Side-chain substitutions in a minibinder against an archaeal EVE domain

The binder covered a surface of an archaeal EVE domain-containing protein where strands carrying nonpolar and charged side chains lay beside a helical region rich in acidic residues. All structures and binding outcomes described here were inferred by computation, and none was measured.

Target sequence: MSEDQNYGYILRLSTEDWRDQVYELKKYYSGVMRGWKRETPILLAMKTDAGDSFIGYGVVGKVEHLWELPPEEEAYCRENNWKCALTFKALNRFERPYPIKESLLAEDPRKGSFLHAARLTEDQVDAILDAAEEYQEKTENP

Starting binder, 69 residues: NPNKGKALMSLATVVQLAREDPDFSEIEKREWIEILEAMAADDDGVVSLLEWMKAQRAHRREVEARRAQ

The predicted pose of the binder on its target:
């Protein structure tokens, strides 16, 4: 049985331009191979004014290796040393970035770049996302 | 407001995702669509992304268990 279908991953975004590309295309080009599969939850993280934060999440709908991409897209990936493309079938951006230091990963020894492509258990994914939604519910002071 | 802060999808959207799923038989898709319709009926025609994700995972496990006997 493939328990990997139920695992989630953190994928980092290094710049606002890469963030914008992901949300415009619903596509993340990965330089790391993890045996990516459809139905995998992805938590997107980047540095924000609120600190290192989860900025959104999605569910993978399609995985394309370099040889499966149109030639122009393959060349783009090769120029950037990316190995595959993950297309999201559902993707959300939080209105309020959720700081990693306020999550269950606050004491996780993996920090910064070490969180990139880090595997999360199903329970971790659910707990982080439940907490992130509660974080969105907080009302700003009048 | 129980939906504040949630990402919401229309029933039409989640039904289309179900119809496009390459891993399920037509019977398994129909079962999943019935679950989605029930979820949306409880929530004014929408399904939250997080609840959708959890429900989809549960349905996939149930299908896999039936296939493995």
């Amino acid at each position: 049985m493939s328990e990997d279908q139920n695992y989630g991953y953190i994928l980092r975004l290094s710049t606002e331009d890469w963030r914008d590309q992901v949300y415009e295309l619903k596509k993340y080009y990965s330089g790391v191979m993890r045996g990516w599969k459809r139905e995998t939850p992805i938590l997107l993280a980047m540095k924000t004014d609120a600190g290192d934060s989860f900025i959104g999440y999605g569910v993978v709908g399609k995985v394309e290796h370099l040889w499966e991409l149109p030639p122009e897209e393959e060349a783009y990936c090769r120029e950037n040393n990316w190995k595959c493309a993950l297309t999201f079938k559902a993707l959300n951006r939080f209105e309020r970035p959720y700081p990693i230091k306020e999550s269950l990963l606050a004491e996780d020894p993996r920090k910064g770049s070490f969180l990139h492509a880090a595997r999360l258990t199903e329970d971790q994914v659910d707990a982080i996302l439940d907490a992130a939604e509660e974080y969105q519910e907080k009302t700003e002071n009048p | 407001n129980p939906n504040k802060g949630k990402a919401l999808m229309s029933l039409a959207t989640v039904v289309q995702l179900a119809r496009e799923d390459p891993d399920f038989s037509e019977i398994e898709k129909r079962e999943w669509i019935e679950i989605l319709e029930a979820m949306a009926a409880d929530d004014d025609g929408v399904v939250s992304l997080l609840e959708w994700m959890k429900a989809q995972r549960a349905h996939r496990r149930e299908v896999e268990a039936r296939r493995a006997q």

The binder's third helix made most of the contacts. Each round altered the best design so far, called the parent, and was compared with it.

Round 1 introduced Leu49Glu, Leu50Arg and Gln56Tyr. On the target, Leu49 had packed against Tyr57 and Ala90, Leu50 had lain against Leu129, Asp130 and Glu133, and Gln56 had hydrogen-bonded to Glu39. The substitutions were predicted to be highly detrimental to binding. No reliable pose emerged, possibly because charges had replaced two packing leucines.

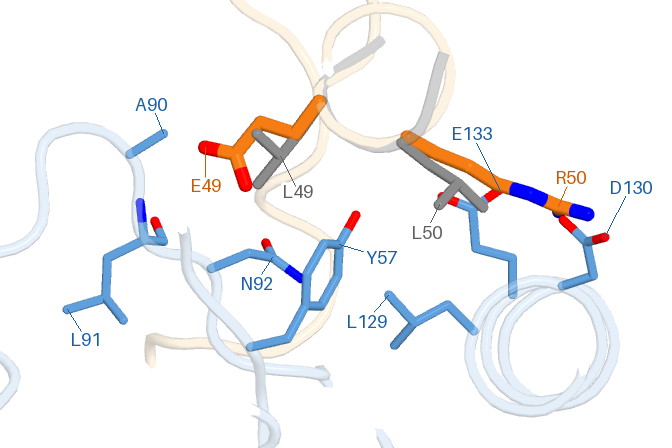
Leu49Glu and Leu50Arg are laid onto the parent's pose near target Tyr57, Ala90 and Leu129, with old side chains gray, new ones orange and target residues blue. These views use one predicted model apiece and draw its polar contacts as dashes; the text counts only contacts that most of the models share.

Round 2 made Leu49Met alone, at the same site beside target Tyr57 and Ala90. It improved predicted binding and was carried forward. Methionine kept those contacts and added target Gly58, Leu91 and Asn92, while binder Trp52 gained Ala90 and binder Gln56 gained a hydrogen bond to Lys89. The longer, flexible side chain probably fitted the strand surface more fully.

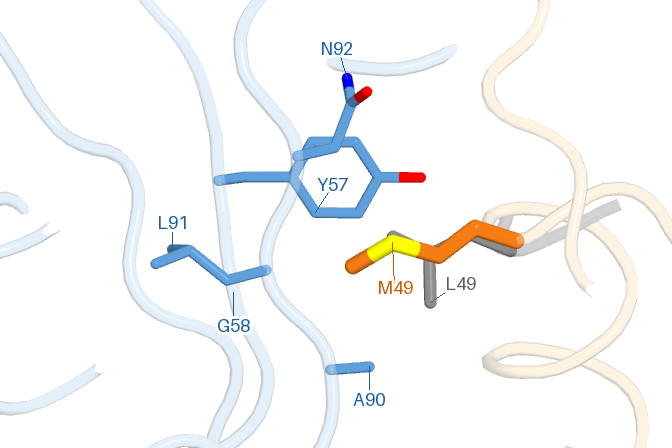
Leu49Met is shown with target Tyr57, Gly58, Ala90, Leu91 and Asn92.

Round 3 combined Gly5Leu, Gln56Ala and Arg57Met. Gly5 had grazed target Gln136, Gln56 had hydrogen-bonded to Glu39 and Lys89, and Arg57 had formed salt bridges with Glu122 and Asp126. Swapped into the parent, the set severely impaired modelled binding. No pose could be assigned with confidence, but alanine and methionine could not have supplied those polar interactions.

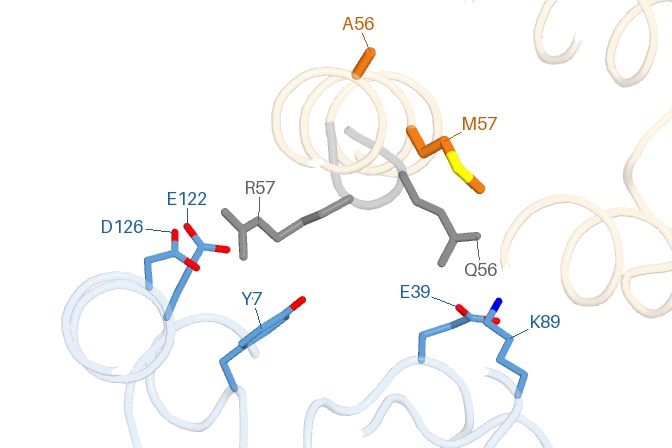
Gln56Ala and Arg57Met are laid onto the parent's pose near target Glu39, Lys89, Glu122 and Asp126.

Round 4 tested Thr13Glu, Glu51Asp and Gln56Arg. Of the old residues, only Gln56 had steadily touched the target, at Glu39 and Lys89. The variant was predicted to bind better and became the parent. Arg56 formed a salt bridge with Glu39, which binder Arg60 gave up, although it also lay near the like charge of target Lys89. The new pairing plausibly helped, but its effect was not isolated from the two substitutions outside the interface.

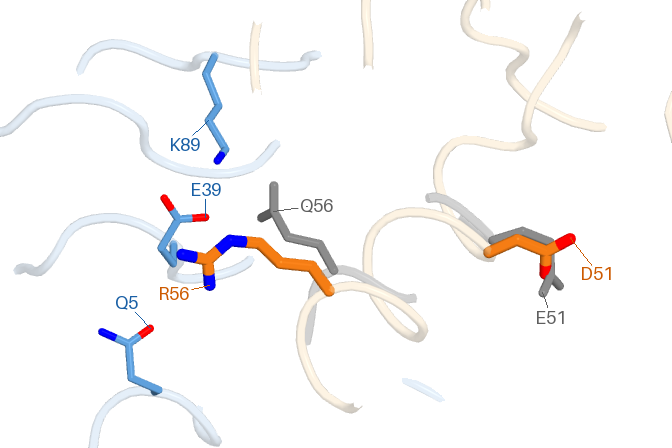
Gln56Arg and Glu51Asp are shown with target Gln5, Glu39 and Lys89.

Round 5 made His59Tyr, at a position without steady target contact. The computed hold on the target was essentially unchanged, and the parent stayed. Tyrosine likewise found no partner, and the loss of packing between binder Lys4 and target Glu137 had no evident cost.

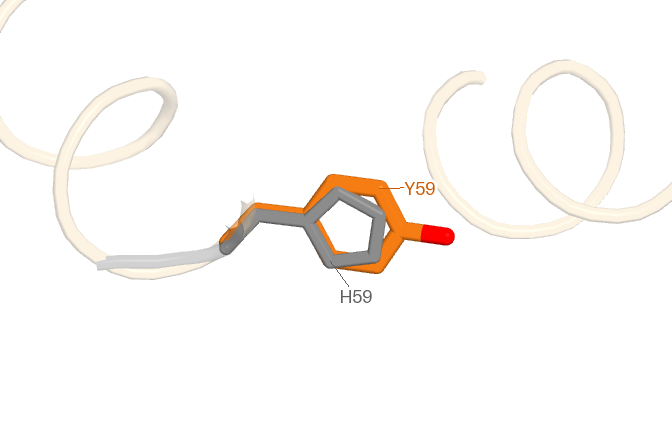
His59Tyr is shown with no target residue close enough to be drawn.

Round 6 brought together Gly5His, Met49Leu and Arg56Asn. Gly5 had brushed target Glu133 and Gln136, Met49 had spanned the strands, and Arg56 had paired with Glu39. Binding was expected to be weaker. His5 packed on Gln136 and Glu137, but Leu49 retained only Tyr57 and Asn92. Asn56 hydrogen-bonded to Glu39, leaving the salt bridge to binder Arg60 again. Reduced packing at position 49 probably contributed, in agreement with round 2.

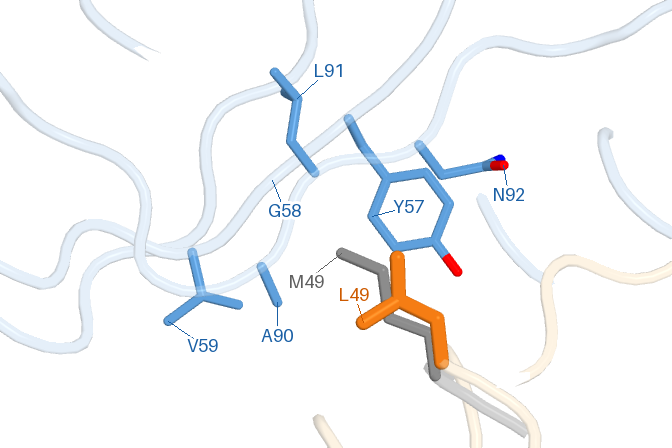
Met49Leu is shown with target Tyr57, Gly58, Ala90, Leu91 and Asn92.

Round 7 introduced Met9Ile, Arg57Tyr and Glu64Lys. Met9 had only skimmed target Ala90, Arg57 had bridged Glu122 and Asp126, and Glu64 had lacked a steady partner. The set was predicted to be strongly detrimental. Ile9 and Lys64 made only marginal contact. The new tyrosine packed on target Asn6 and hydrogen-bonded to Glu122, but both salt bridges were gone, suggesting that this acidic patch preferred a cation.

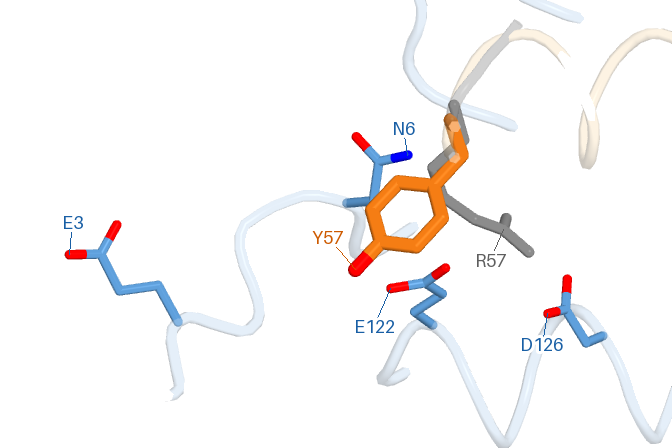
Arg57Tyr is shown with target Asn6, Glu122 and Asp126.

Round 8 tested Asp42Glu, Asp43Asn and Leu50Ile. Neither aspartate had steadily engaged the target, whereas Leu50 had packed on Leu129, Asp130 and Glu133 and made a backbone hydrogen bond to Tyr57. Predicted binding improved, and all three substitutions were kept. Ile50 packed on Tyr57, Leu129 and Glu133, without the hydrogen bond or the Asp130 contact. Its branched shape may have suited the nonpolar site, although positions 42 and 43, still out of contact, could have acted indirectly.

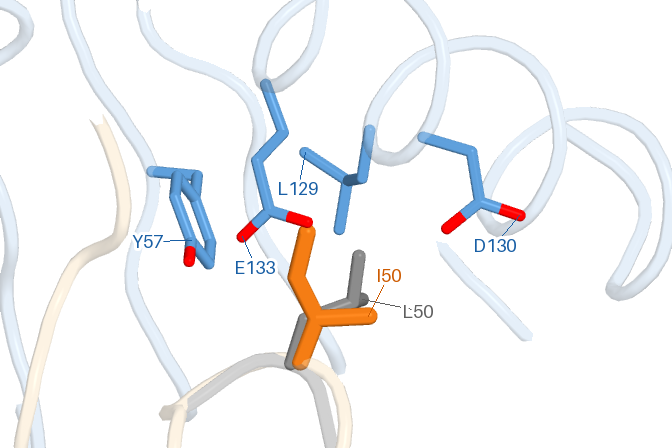
Leu50Ile is shown with target Tyr57, Leu129, Asp130 and Glu133.

Round 9 combined Ala7Val, Arg56Trp and Arg57Val. Ala7 had rested on target Asn92, and the arginines had paired with Glu39, Glu122 and Asp126. In the parent's background, these changes greatly impaired modelled binding. The variant had no dependable pose, perhaps because both positive charges facing those acids had been removed.

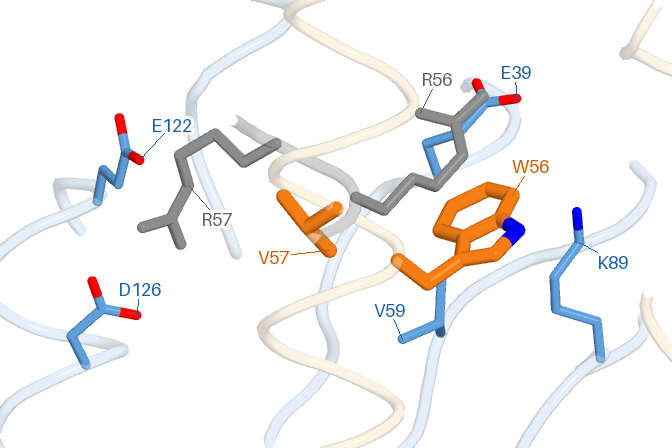
Arg56Trp and Arg57Val are shown with target Glu39, Lys89, Glu122 and Asp126.

Round 10 made Arg60Leu, Arg61Gln and Glu64Asp. Only Arg61 had held a steady contact, a salt bridge with target Glu122. The variant was predicted to bind about as well as the parent, which was retained. None of the new residues engaged the target steadily. The Arg61 bridge thus seemed dispensable, possibly because binder Arg57 also served Glu122.

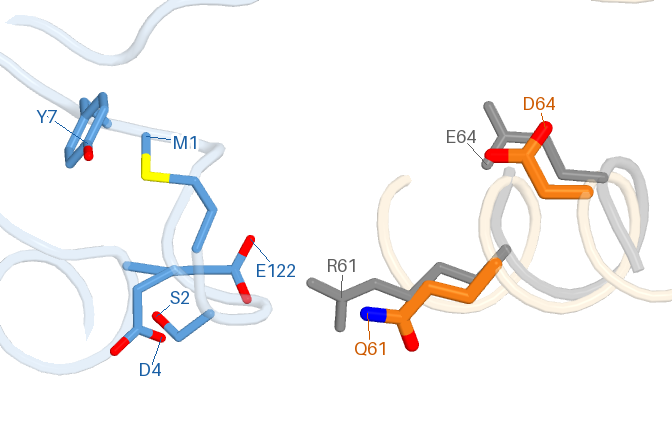
Arg61Gln and Glu64Asp are shown with target Asp4, Tyr7 and Glu122.

Round 11 made Met49Glu alone, replacing a residue packed on target Tyr57, Gly58, Ala90 and Leu91. The computed hold loosened sharply. Glu49 hydrogen-bonded to Asn92 but lost that packing, and the pose shifted, separating binder Ala7 from Asn92 and binder Leu17 from Lys89. A carboxylate, costly to strip of water, appeared ill suited to this largely nonpolar site.

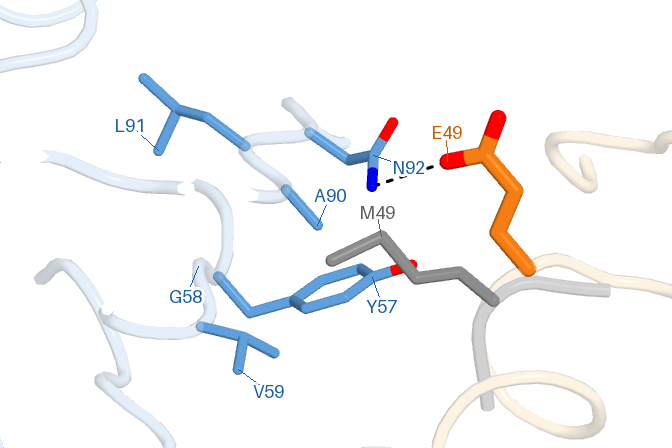
Met49Glu is shown with target Tyr57, Gly58, Ala90, Leu91 and Asn92.

Round 12 altered the binder's loops with Lys4Ser, Gly5Ala and Asp23Glu. Lys4 and Gly5 had lightly touched the target around Glu137, and Asp23 had formed a salt bridge with Arg38. Binding was expected to be much weaker. Ser4 made no steady contact, Ala5 packed on Gln136, and Glu23 merely grazed Glu39. The lost Arg38 bridge was a possible cause, as was reduced loop flexibility without glycine.

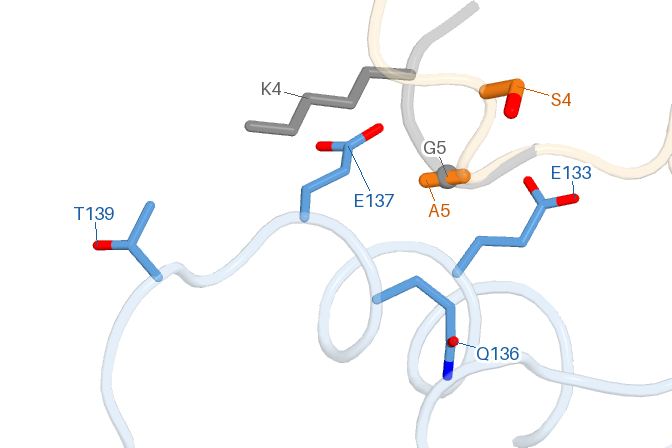
Lys4Ser and Gly5Ala are shown with target Glu133, Gln136, Glu137 and Thr139.

Round 13 introduced Leu17Ala, Arg56Trp and Glu64Leu. Leu17 had packed on target Lys89, Arg56 had paired with Glu39, and Glu64 had been free of steady contact. The combination was predicted to harm binding greatly. Ala17 no longer reached Lys89, and Leu64 found no partner. Trp56 packed against Glu39 and hydrogen-bonded to it but offered no charge. Either the lost packing or the lost salt bridge could have been responsible.

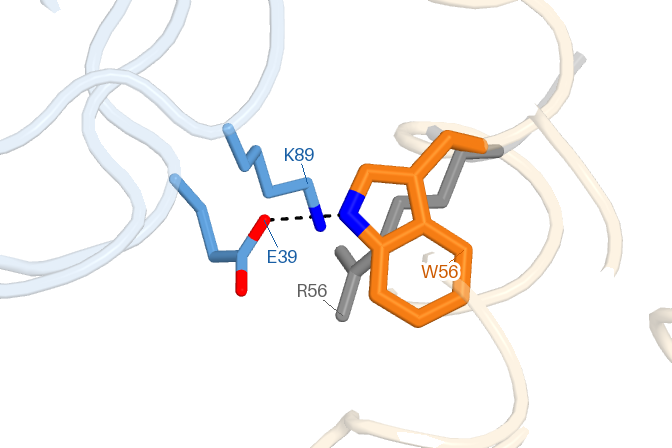
Arg56Trp is shown with target Glu39 and Lys89.

Round 14 tested Met49Ala, Lys54Arg and Glu64Leu. Met49 had covered the target's strands, Lys54 had packed on Asp126 and bridged to Asp130, and Glu64 had lain outside the interface. Predicted binding weakened severely. No credible pose was obtained. Since arginine preserved the charge at position 54, the shortening of Met49 seemed the likelier cause.

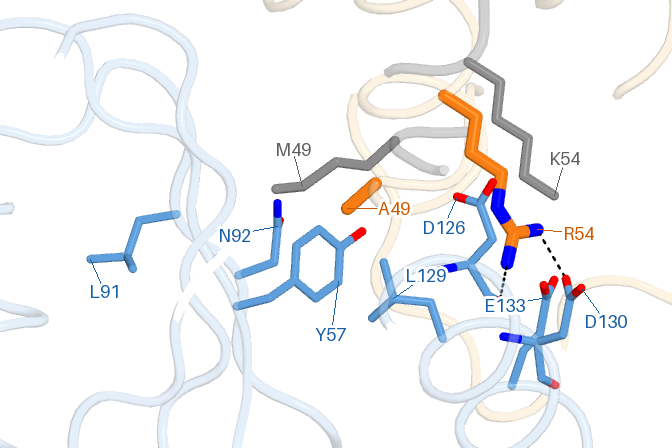
Met49Ala and Lys54Arg are shown with target Tyr57, Leu91, Asp126 and Asp130.

Round 15 combined Met49Gln, Ile50Leu and Arg57Lys. Met49 and Ile50 had both packed around target Tyr57, and Arg57 had bridged Glu122 and Asp126. Together the substitutions markedly impaired modelled binding. Lys57 kept both bridges, and Leu50 resumed its earlier contacts. Gln49 hydrogen-bonded to the backbone of target Tyr57 and packed on Tyr57, Ala90 and Asn92, but lost Gly58 and Leu91, while binder Met53 lost Tyr57. Poorer nonpolar packing was a reasonable, though unisolated, explanation.

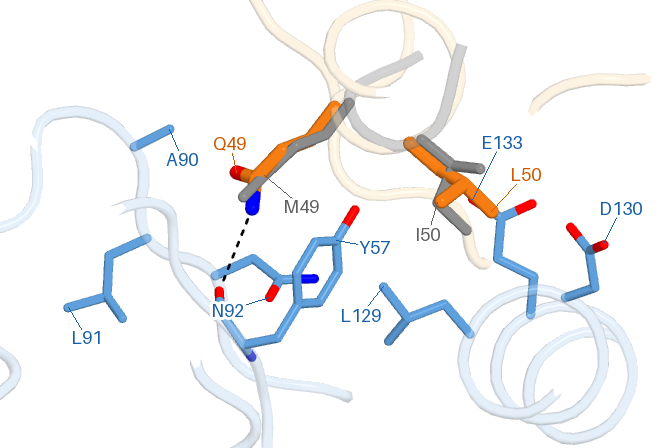
Met49Gln and Ile50Leu are shown with target Tyr57, Ala90, Leu91 and Leu129.

Round 16 made Arg60Met, at a position that had lacked steady target contact in the parent. Binding was predicted to be essentially the same, and the parent stayed. Methionine also made no lasting contact, consistent with Arg56 having taken over target Glu39.

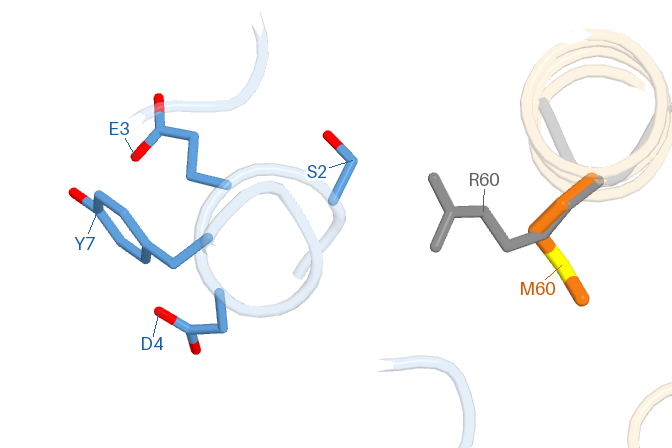
Arg60Met is shown with target Ser2, Glu3, Asp4 and Tyr7.

The best design was that of round 8, carrying Thr13Glu, Asp42Glu, Asp43Asn, Leu49Met, Leu50Ile, Glu51Asp and Gln56Arg. It was predicted to bind far better than the starting binder, with a confidently modelled interface.

Final binder: NPNKGKALMSLAEVVQLAREDPDFSEIEKREWIEILEAMAAENDGVVSMIDWMKARRAHRREVEARRAQ

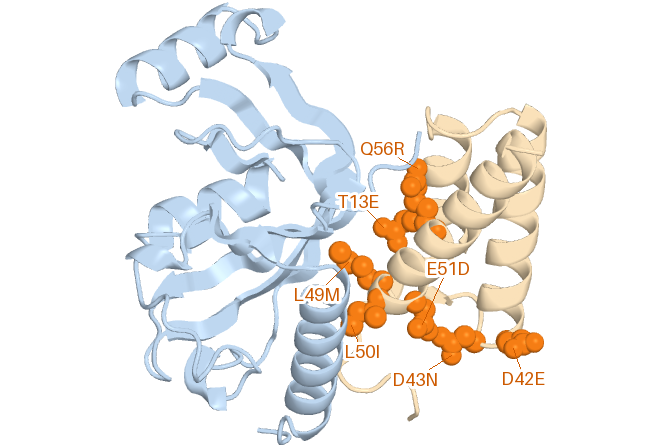
The final complex is shown with the target pale blue, the binder pale orange and side chains that differ from the start as orange spheres.

The predictions favored a nonpolar center on the binder's third helix, bordered by positive charges. The clearest preference was for methionine at position 49, across target Tyr57, Gly58, Ala90 and Leu91. Ile50 packed beside it against Leu129, and binder Trp52 and Met53, which were never varied, covered target Val59. Around this center, the favored design placed Lys54 against target Asp130, Arg56 against Glu39, and Arg57 against Glu122 and Asp126. It also kept binder Asp23 on target Arg38 and binder Leu17 on Lys89.

The predictions argued against a charged residue at position 49 and, on evidence from combined substitutions, against a small or polar one there, uncharged residues at positions 56 and 57, and loss of the Leu17 or Asp23 contacts. Binder positions 59, 60 and 61 tolerated the replacements tried, with no predicted gain.